Designing a minibinder against a DUF7684 family protein

The target is a DUF7684 family protein from Brevundimonas sp., possibly a single domain of it.

Target sequence: MTLEVVFPLPVSYVHLTAGEKPVGTLPAAPFIAVIVGARSVEANWQSAVSHWLVENRCLYACSWGVDAEAWHDSIDWANLEADGFNVTEASHVMTTCHDEESLDEVFWFAGHATHHGVITLEHVLIVDISPEAREADMLSRYAQAQTLEDED

Starting binder sequence: MLEFKFKSLFNYEIETEEELEEYIAYMLLRRAGLPPITEEEYEELKKTKKFKRLVRKFKKYHPEHIKFLNQ

In silico complex, binder last:
Amino acid sequence: MTLEVVFPLPVSYVHLTAGEKPVGTLPAAPFIAVIVGARSVEANWQSAVSHWLVENRCLYACSWGVDAEAWHDSIDWANLEADGFNVTEASHVMTTCHDEESLDEVFWFAGHATHHGVITLEHVLIVDISPEAREADMLSRYAQAQTLEDED
Amino acid sequence: MLEFKFKSLFNYEIETEEELEEYIAYMLLRRAGLPPITEEEYEELKKTKKFKRLVRKFKKYHPEHIKFLNQ
Repeated sequence: MTLEVVFPLPVSYVHLTAGEKPVGTLPAAPFIAVIVGARSVEANWQSAVSHWLVENRCLYACSWGVDAEAWHDSIDWANLEADGFNVTEASHVMTTCHDEESLDEVFWFAGHATHHGVITLEHVLIVDISPEAREADMLSRYAQAQTLEDED
Repeated sequence: MLEFKFKSLFNYEIETEEELEEYIAYMLLRRAGLPPITEEEYEELKKTKKFKRLVRKFKKYHPEHIKFLNQ
């Protein structure tokens, strides 16, 4: 058996304009969000986006870029609030903050290393917090990242 | 076939390097929808660069689940 026979998860993309109501088609199945922060955002909007993701079956969130730690914390809070501070094994949202990695390494991580204890994660959603949509670029980088070799 | 004792890390901390490796193998098989593997297949899996990378990444991003890193 080789790890190359493990196919990467399907990926989709949403662009969010800071301060505007989050819109976009979210996966129907439980998903991993990769939050790509290109600029700082208002905390109330960040919270609204985080609740939107959690309430629509995000069960793993990888934050990268501007305010990565704040995004990480915001998802954790949204998880608690959505569950009335009674998070279960099935409703637990796992979070990672990727301050020390390139975006390509985060895309590899999302495609290969993410997991959930009881729910099978079936989709990667790139959540791009940027001034302009860059869907083709982000999807291409995600695909190329899946073959990224470790230096070891 | 290799049997894994873990159902979830939600209420469990991994105690040894060997347990961590077993969990990573479990995670990979479950994520891929693959059946359990033999002891021989497991030993070969552990030698792969990808498997070693996954162990290292898990230690980096989920130390709260690893008892020997939280001392």

All structures and binding effects here are computed predictions, and none is an experimental finding.

The first trial, binder mutations R56→L/Y61→N, is worth a look because it is predicted to impair binding severely. In the starting design, our first parent, R56 of helix 3 forms a salt bridge with target D150. Y61, on the same helix, lies against target T96, H98, E101 and F109 and hydrogen-bonds to H98 and E101. Leucine has no charge and asparagine no ring, but the variant cannot be placed reliably, so its contacts are unknown.

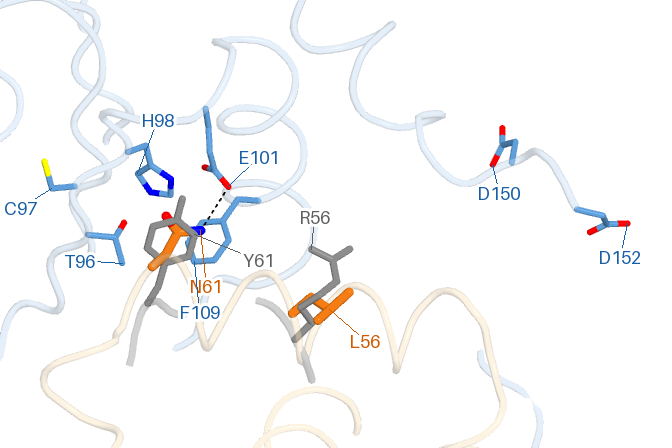
R56→L/Y61→N near target D150, H98, E101 and F109, with old side chains gray, new ones orange and target residues blue. The close-ups each come from a single predicted structure, whose polar contacts are dashed; the description keeps to bonds found in a majority of the models.

Bottom line on R56→H, the second trial: poorer predicted binding. Histidine is shorter than arginine and mostly neutral, and the salt bridge to target D150 disappears. Binder R53 also loses its hold on target D150 and the L148 backbone. This acidic end of the target appears to want a long, positive side chain.

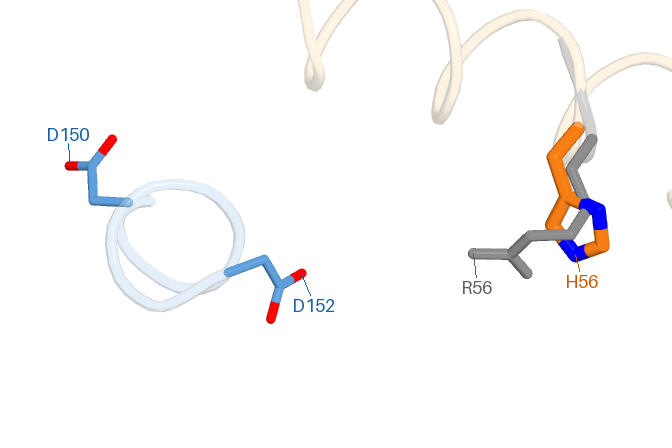
R56→H near target D150 and D152.

In the third trial, there is reason to expect that K50→Y makes binding stronger. The lysine, in helix 3, touches target L3 and H112 and hydrogen-bonds to H112. Tyrosine keeps that bond and rests against target E4, W108 and H112. Its ring probably covers this partly aromatic surface better while still offering a polar group. This variant becomes the parent.

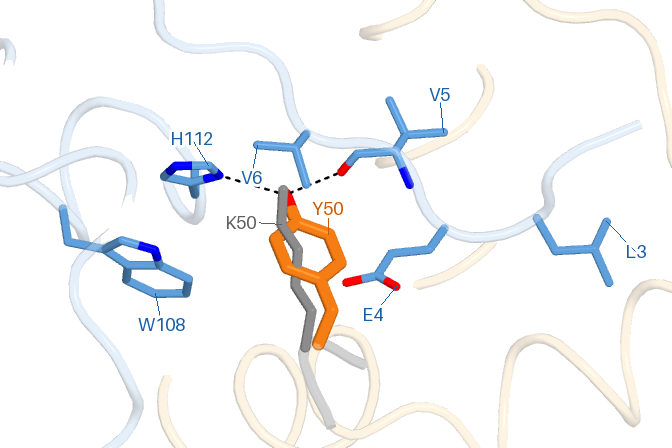
K50→Y among target L3, E4, W108 and H112.

The fourth trial, E44→I/H62→V, merits a look because it leaves predicted binding about where it was. Position 44, in helix 2, has no lasting target contact with either side chain. Loop residue H62 hydrogen-bonds to target Y60 and touches M94, whereas valine only grazes M94 and T96. The bond seems dispensable here, though new contacts elsewhere, including with target A113, may compensate. The parent stays.

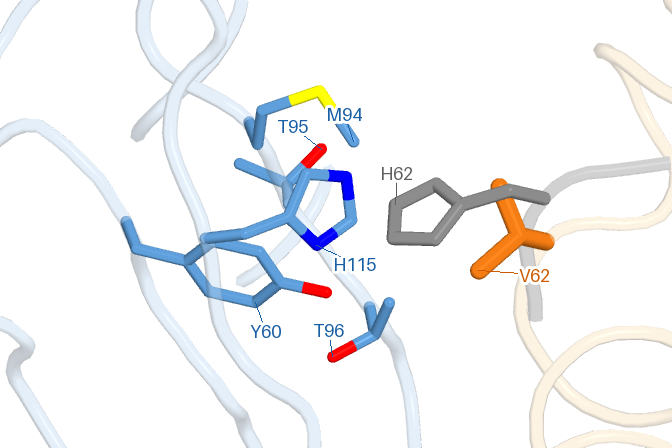
H62→V beside target Y60, M94 and T96.

The bottom line on the fifth trial, M27→Q/A32→I, is improved predicted binding. Both positions lie in helix 1. Glutamine leans on target H115 as methionine did, and isoleucine trades alanine's contact with target F7 for a light touch on L3. Binder R30 gains a hydrogen bond to target T120, but other bonds are lost, so the contacts offer no clear explanation. Both mutations are carried forward.

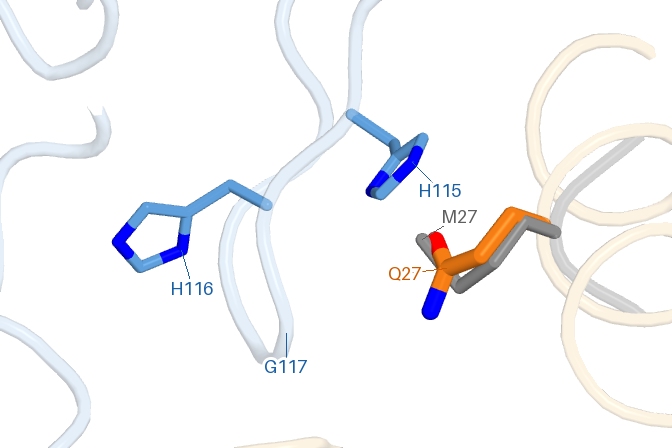
M27→Q beside target H115, H116 and G117.

For the sixth trial, we can expect that Y12→H makes binding neither stronger nor weaker. Neither side chain at this loop position touches the target consistently, which probably explains the indifference. The parent keeps Y12.

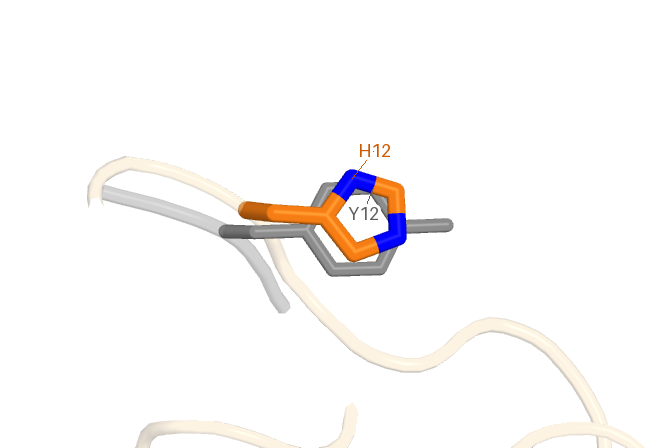
Y12→H, with no target residue close enough to draw.

The seventh trial, F6→P/L28→I/I32→A, deserves a look because it hardly moves predicted binding. Proline brushes target G117 from a loop position that had no stable contact. In helix 1, I28 touches target L3 more lightly than leucine did, and A32 loses contact altogether. Meanwhile binder R31 gains hydrogen bonds to target T114, perhaps offsetting the looser packing. The parent is unchanged.

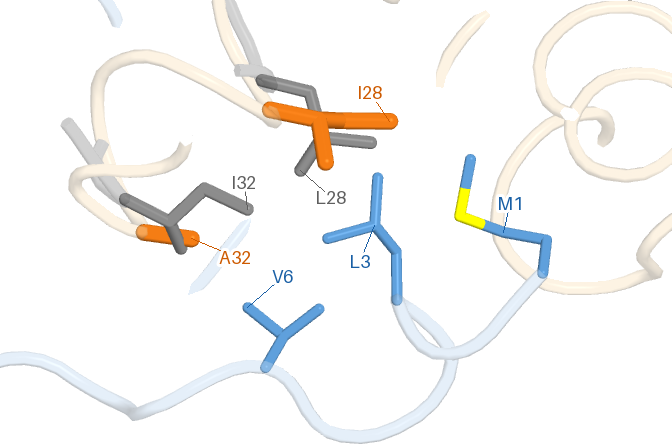
L28→I/I32→A near target M1, L3 and V6.

Bottom line on Y23→S/E41→S/Y61→I, the eighth trial: much poorer predicted binding. The serines give up Y23's packing and hydrogen bond with target H115, and E41's bond to the target M1 backbone. I61 still meets target T96, H98 and F109 but cannot hydrogen-bond to H98 or E101. Both trials that replace Y61 fare badly, which suggests its hydroxyl-bearing ring matters, although neither isolates it.

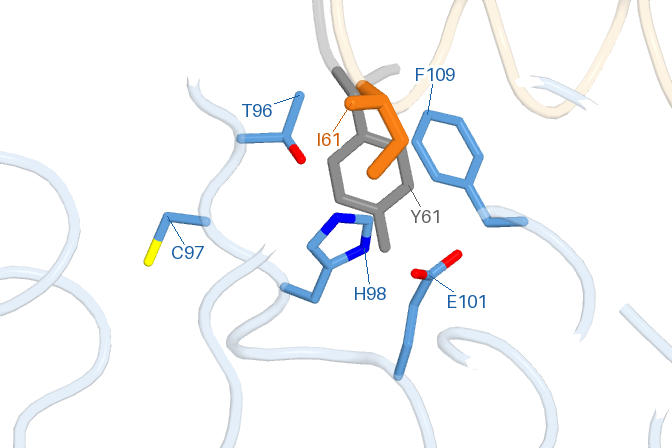
Y61→I against target T96, H98, E101 and F109.

In the ninth trial, there is reason to expect that F10→M/R53→Y/K57→L makes binding far weaker. Methionine preserves the loop's contacts with target V87, T88, E89 and H92. In helix 3, Y53 stays on target W108 but loses D150 and the hydrogen bond to the L148 backbone. L57 touches target W108 and F109 but forfeits the salt bridge to E101. Removing positive charges from an acidic surface is the likeliest cause.

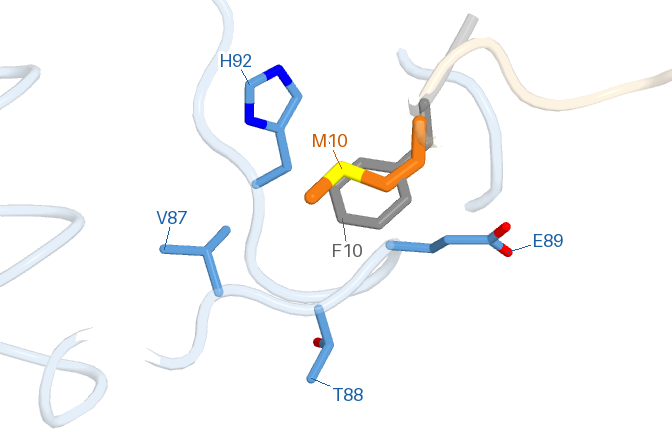
F10→M against target V87, T88, E89 and H92.

The tenth trial, R31→Y/P36→S/F58→K, is worth a look because it is predicted to improve binding. R31, in helix 1, touches target L9 and H112 and hydrogen-bonds to the G111 and H112 backbone. Tyrosine instead settles among target V6, F7, H115, T120 and L121, bonding to the L121 backbone. Loop position 36 stays out of contact, and binder positions 58 and 23 let go of target H115. The ring's fit in a largely nonpolar patch plausibly drives the gain, though it is not tested alone. All three mutations enter the parent.

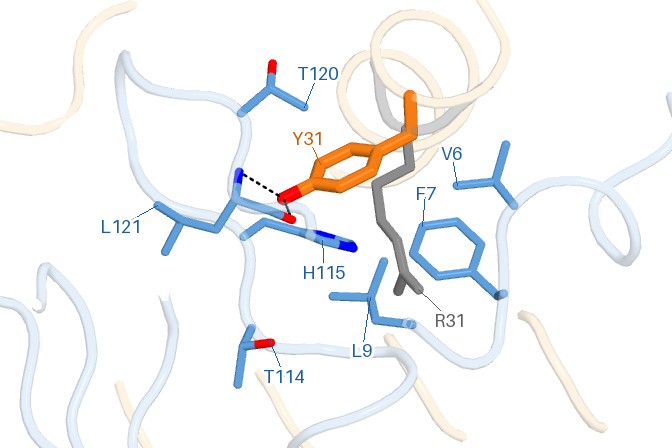
R31→Y among target V6, F7, H115, T120 and L121.

The bottom line on the eleventh trial, Q27→N/Y50→W, is far poorer predicted binding. Asparagine still touches target H115. Tryptophan keeps target L3, W108 and the hydrogen bond to H112, and reaches F7, but no longer lies against H112. Binder R30 loses its bond to target T120, and R53 a salt bridge it makes with target E105 in this parent. A bulkier ring or a shorter amide may be unsettling the neighbors.

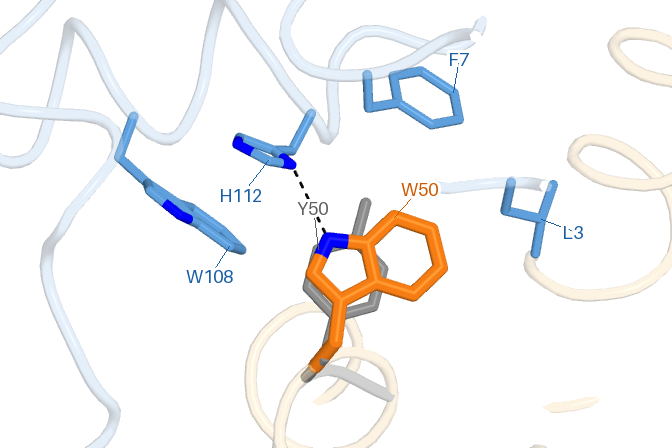
Y50→W among target L3, F7, W108 and H112.

For the twelfth trial, we can expect that Y31→T/Y50→I makes binding much weaker. T31 retains target V6 and F7 but no longer reaches H115, T120 or L121. I50 retains only target L3. Short, branched side chains apparently cannot span these surfaces or supply the tyrosines' hydrogen bonds, though we cannot say which loss costs more.

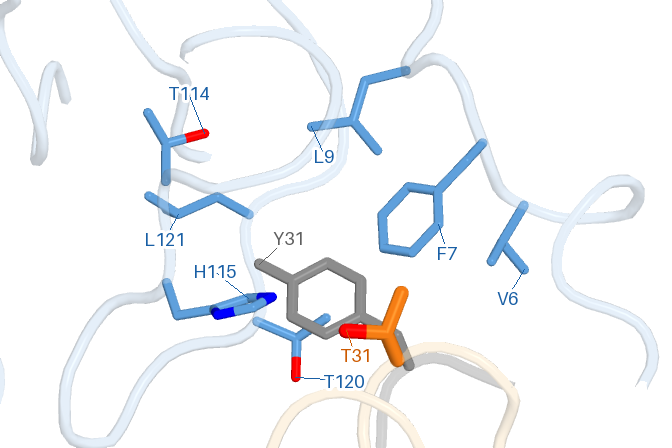
Y31→T near target V6, F7, H115 and L121.

The thirteenth trial, H62→Y, merits a look because it sharply impairs predicted binding. Histidine hydrogen-bonds to target Y60 and sits against Y60, M94 and T96, while tyrosine finds no lasting contact. Binder R53 also loses its salt bridge to target E105. Since valine was tolerated in the fourth trial, on an earlier parent, excess bulk is a likelier explanation than the missing hydrogen bond.

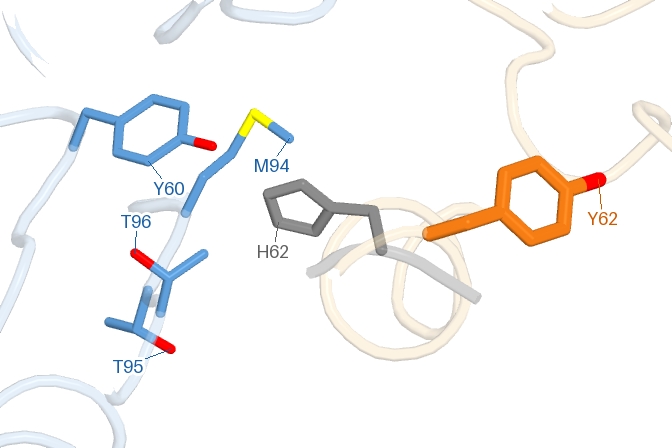
H62→Y near target Y60, M94 and T96.

Bottom line on F6→P/I32→K, the fourteenth trial: poorer predicted binding. Position 6 stays clear of the target. I32 in this parent nestles against target M1, L3 and V6, but lysine keeps only L3, and binder L28, L45 and Y50 also lose contacts with that segment. A charge probably suits this nonpolar cluster badly, especially as F6→P was part of a neutral trial earlier.

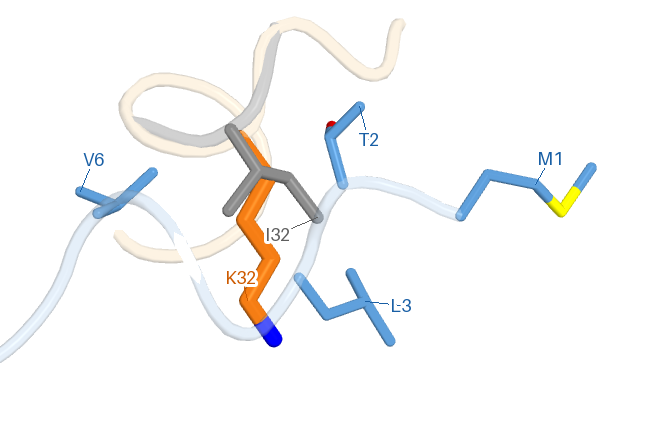
I32→K near target M1, L3 and V6.

In the fifteenth trial, there is reason to expect that Q27→M/L28→I/Y31→R makes binding weaker. Methionine keeps target H115, but I28 loses leucine's contacts with target L3 and F7. Arginine returns to target L9 and H112, bonding to the backbone of F7, G111 and H112 while abandoning tyrosine's patch. The extra hydrogen bonding does not seem to repay the lost nonpolar packing.

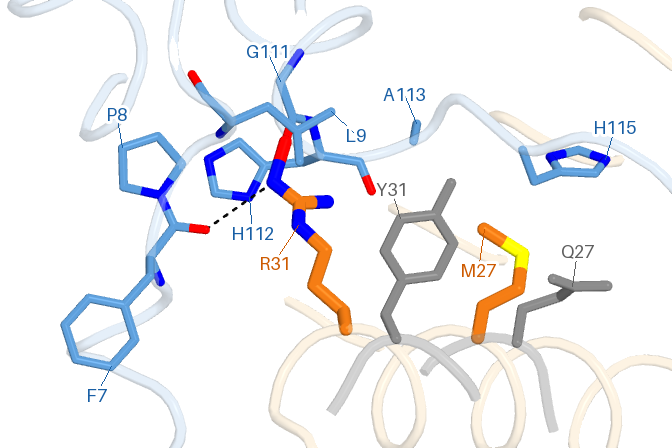
Q27→M/Y31→R near target F7, L9, H112 and H115.

The sixteenth trial, R53→W, deserves a look because it is predicted to impair binding greatly. Arginine forms salt bridges with target E105 and D150, lies along W108 and hydrogen-bonds to the L148 backbone. The variant yields no trustworthy bound structure, so its contacts cannot be read. Like tyrosine in the ninth trial, tryptophan lacks the charge and flexibility that this site probably needs.

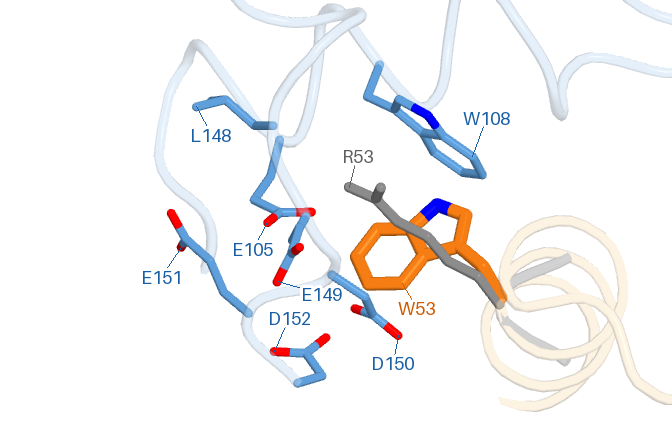
R53→W, laid onto the parent's pose, near target E105, W108, L148 and D150.

The bottom line on the seventeenth trial, Q27→E/Y50→V/K57→Y, is much poorer predicted binding. Glutamate still touches target H115, and valine keeps target L3 and W108 but loses H112. Y57 rests on target W108 and F109 without lysine's salt bridges to E101 and E105, and binder R53 loses E105 too. A less positive binder probably suits this acidic face poorly, though the missing ring at position 50 may also contribute.

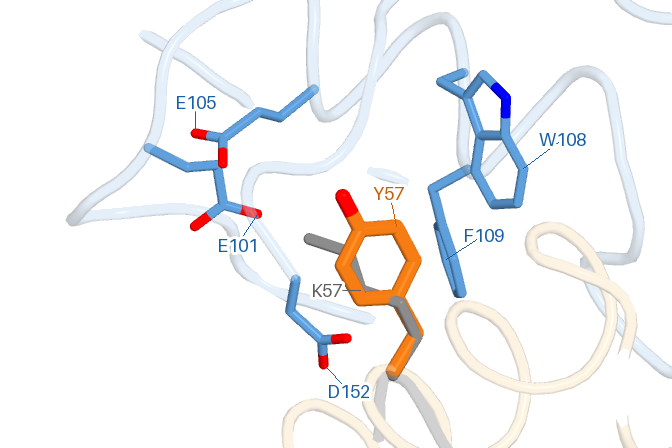
K57→Y near target E101, E105, W108 and F109.

The best design is therefore the parent from the tenth trial, carrying M27→Q/R31→Y/A32→I/P36→S/K50→Y/F58→K. It is predicted to bind far better than the start, with a confidently modelled interface.

Final binder sequence: MLEFKFKSLFNYEIETEEELEEYIAYQLLRYIGLPSITEEEYEELKKTKYFKRLVRKKKKYHPEHIKFLNQ

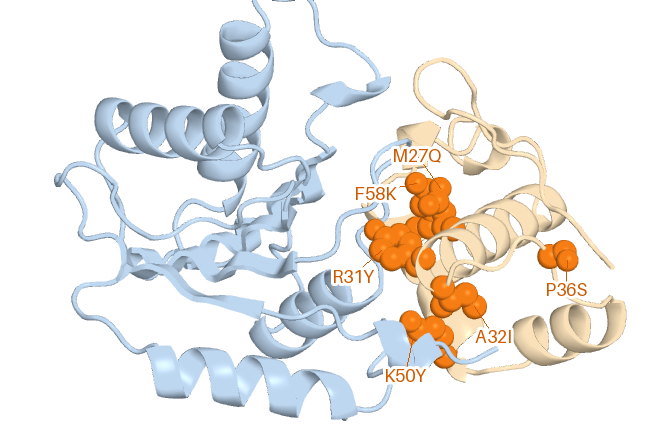
The final complex, target pale blue and binder pale orange, with side chains that differ from the start as orange spheres.

The predictions favor long, positive side chains on helix 3, facing target E101, E105 and D150. Binder R53 and R56 have the most direct support, with K57 implicated by combined mutations. They also favor tyrosines where the target offers both a packing surface and a hydrogen-bond partner: Y50 at target W108 and H112, Y31 between target F7 and L121, and Y61 at target H98, E101 and F109. Of these, only Y50 is isolated by a single mutation.

Around that core, the predictions favor nonpolar L28 and I32 against the target's N-terminal segment and a modestly sized residue at binder position 62. Binder Q27 on target H115, and S8 and F10 around target E89, are retained, with less evidence about what they need. The changes to avoid are removing the positive charges at 53, 56 and 57, shrinking the interface tyrosines, placing a larger ring at 62 or possibly 50, and putting a charge at 32.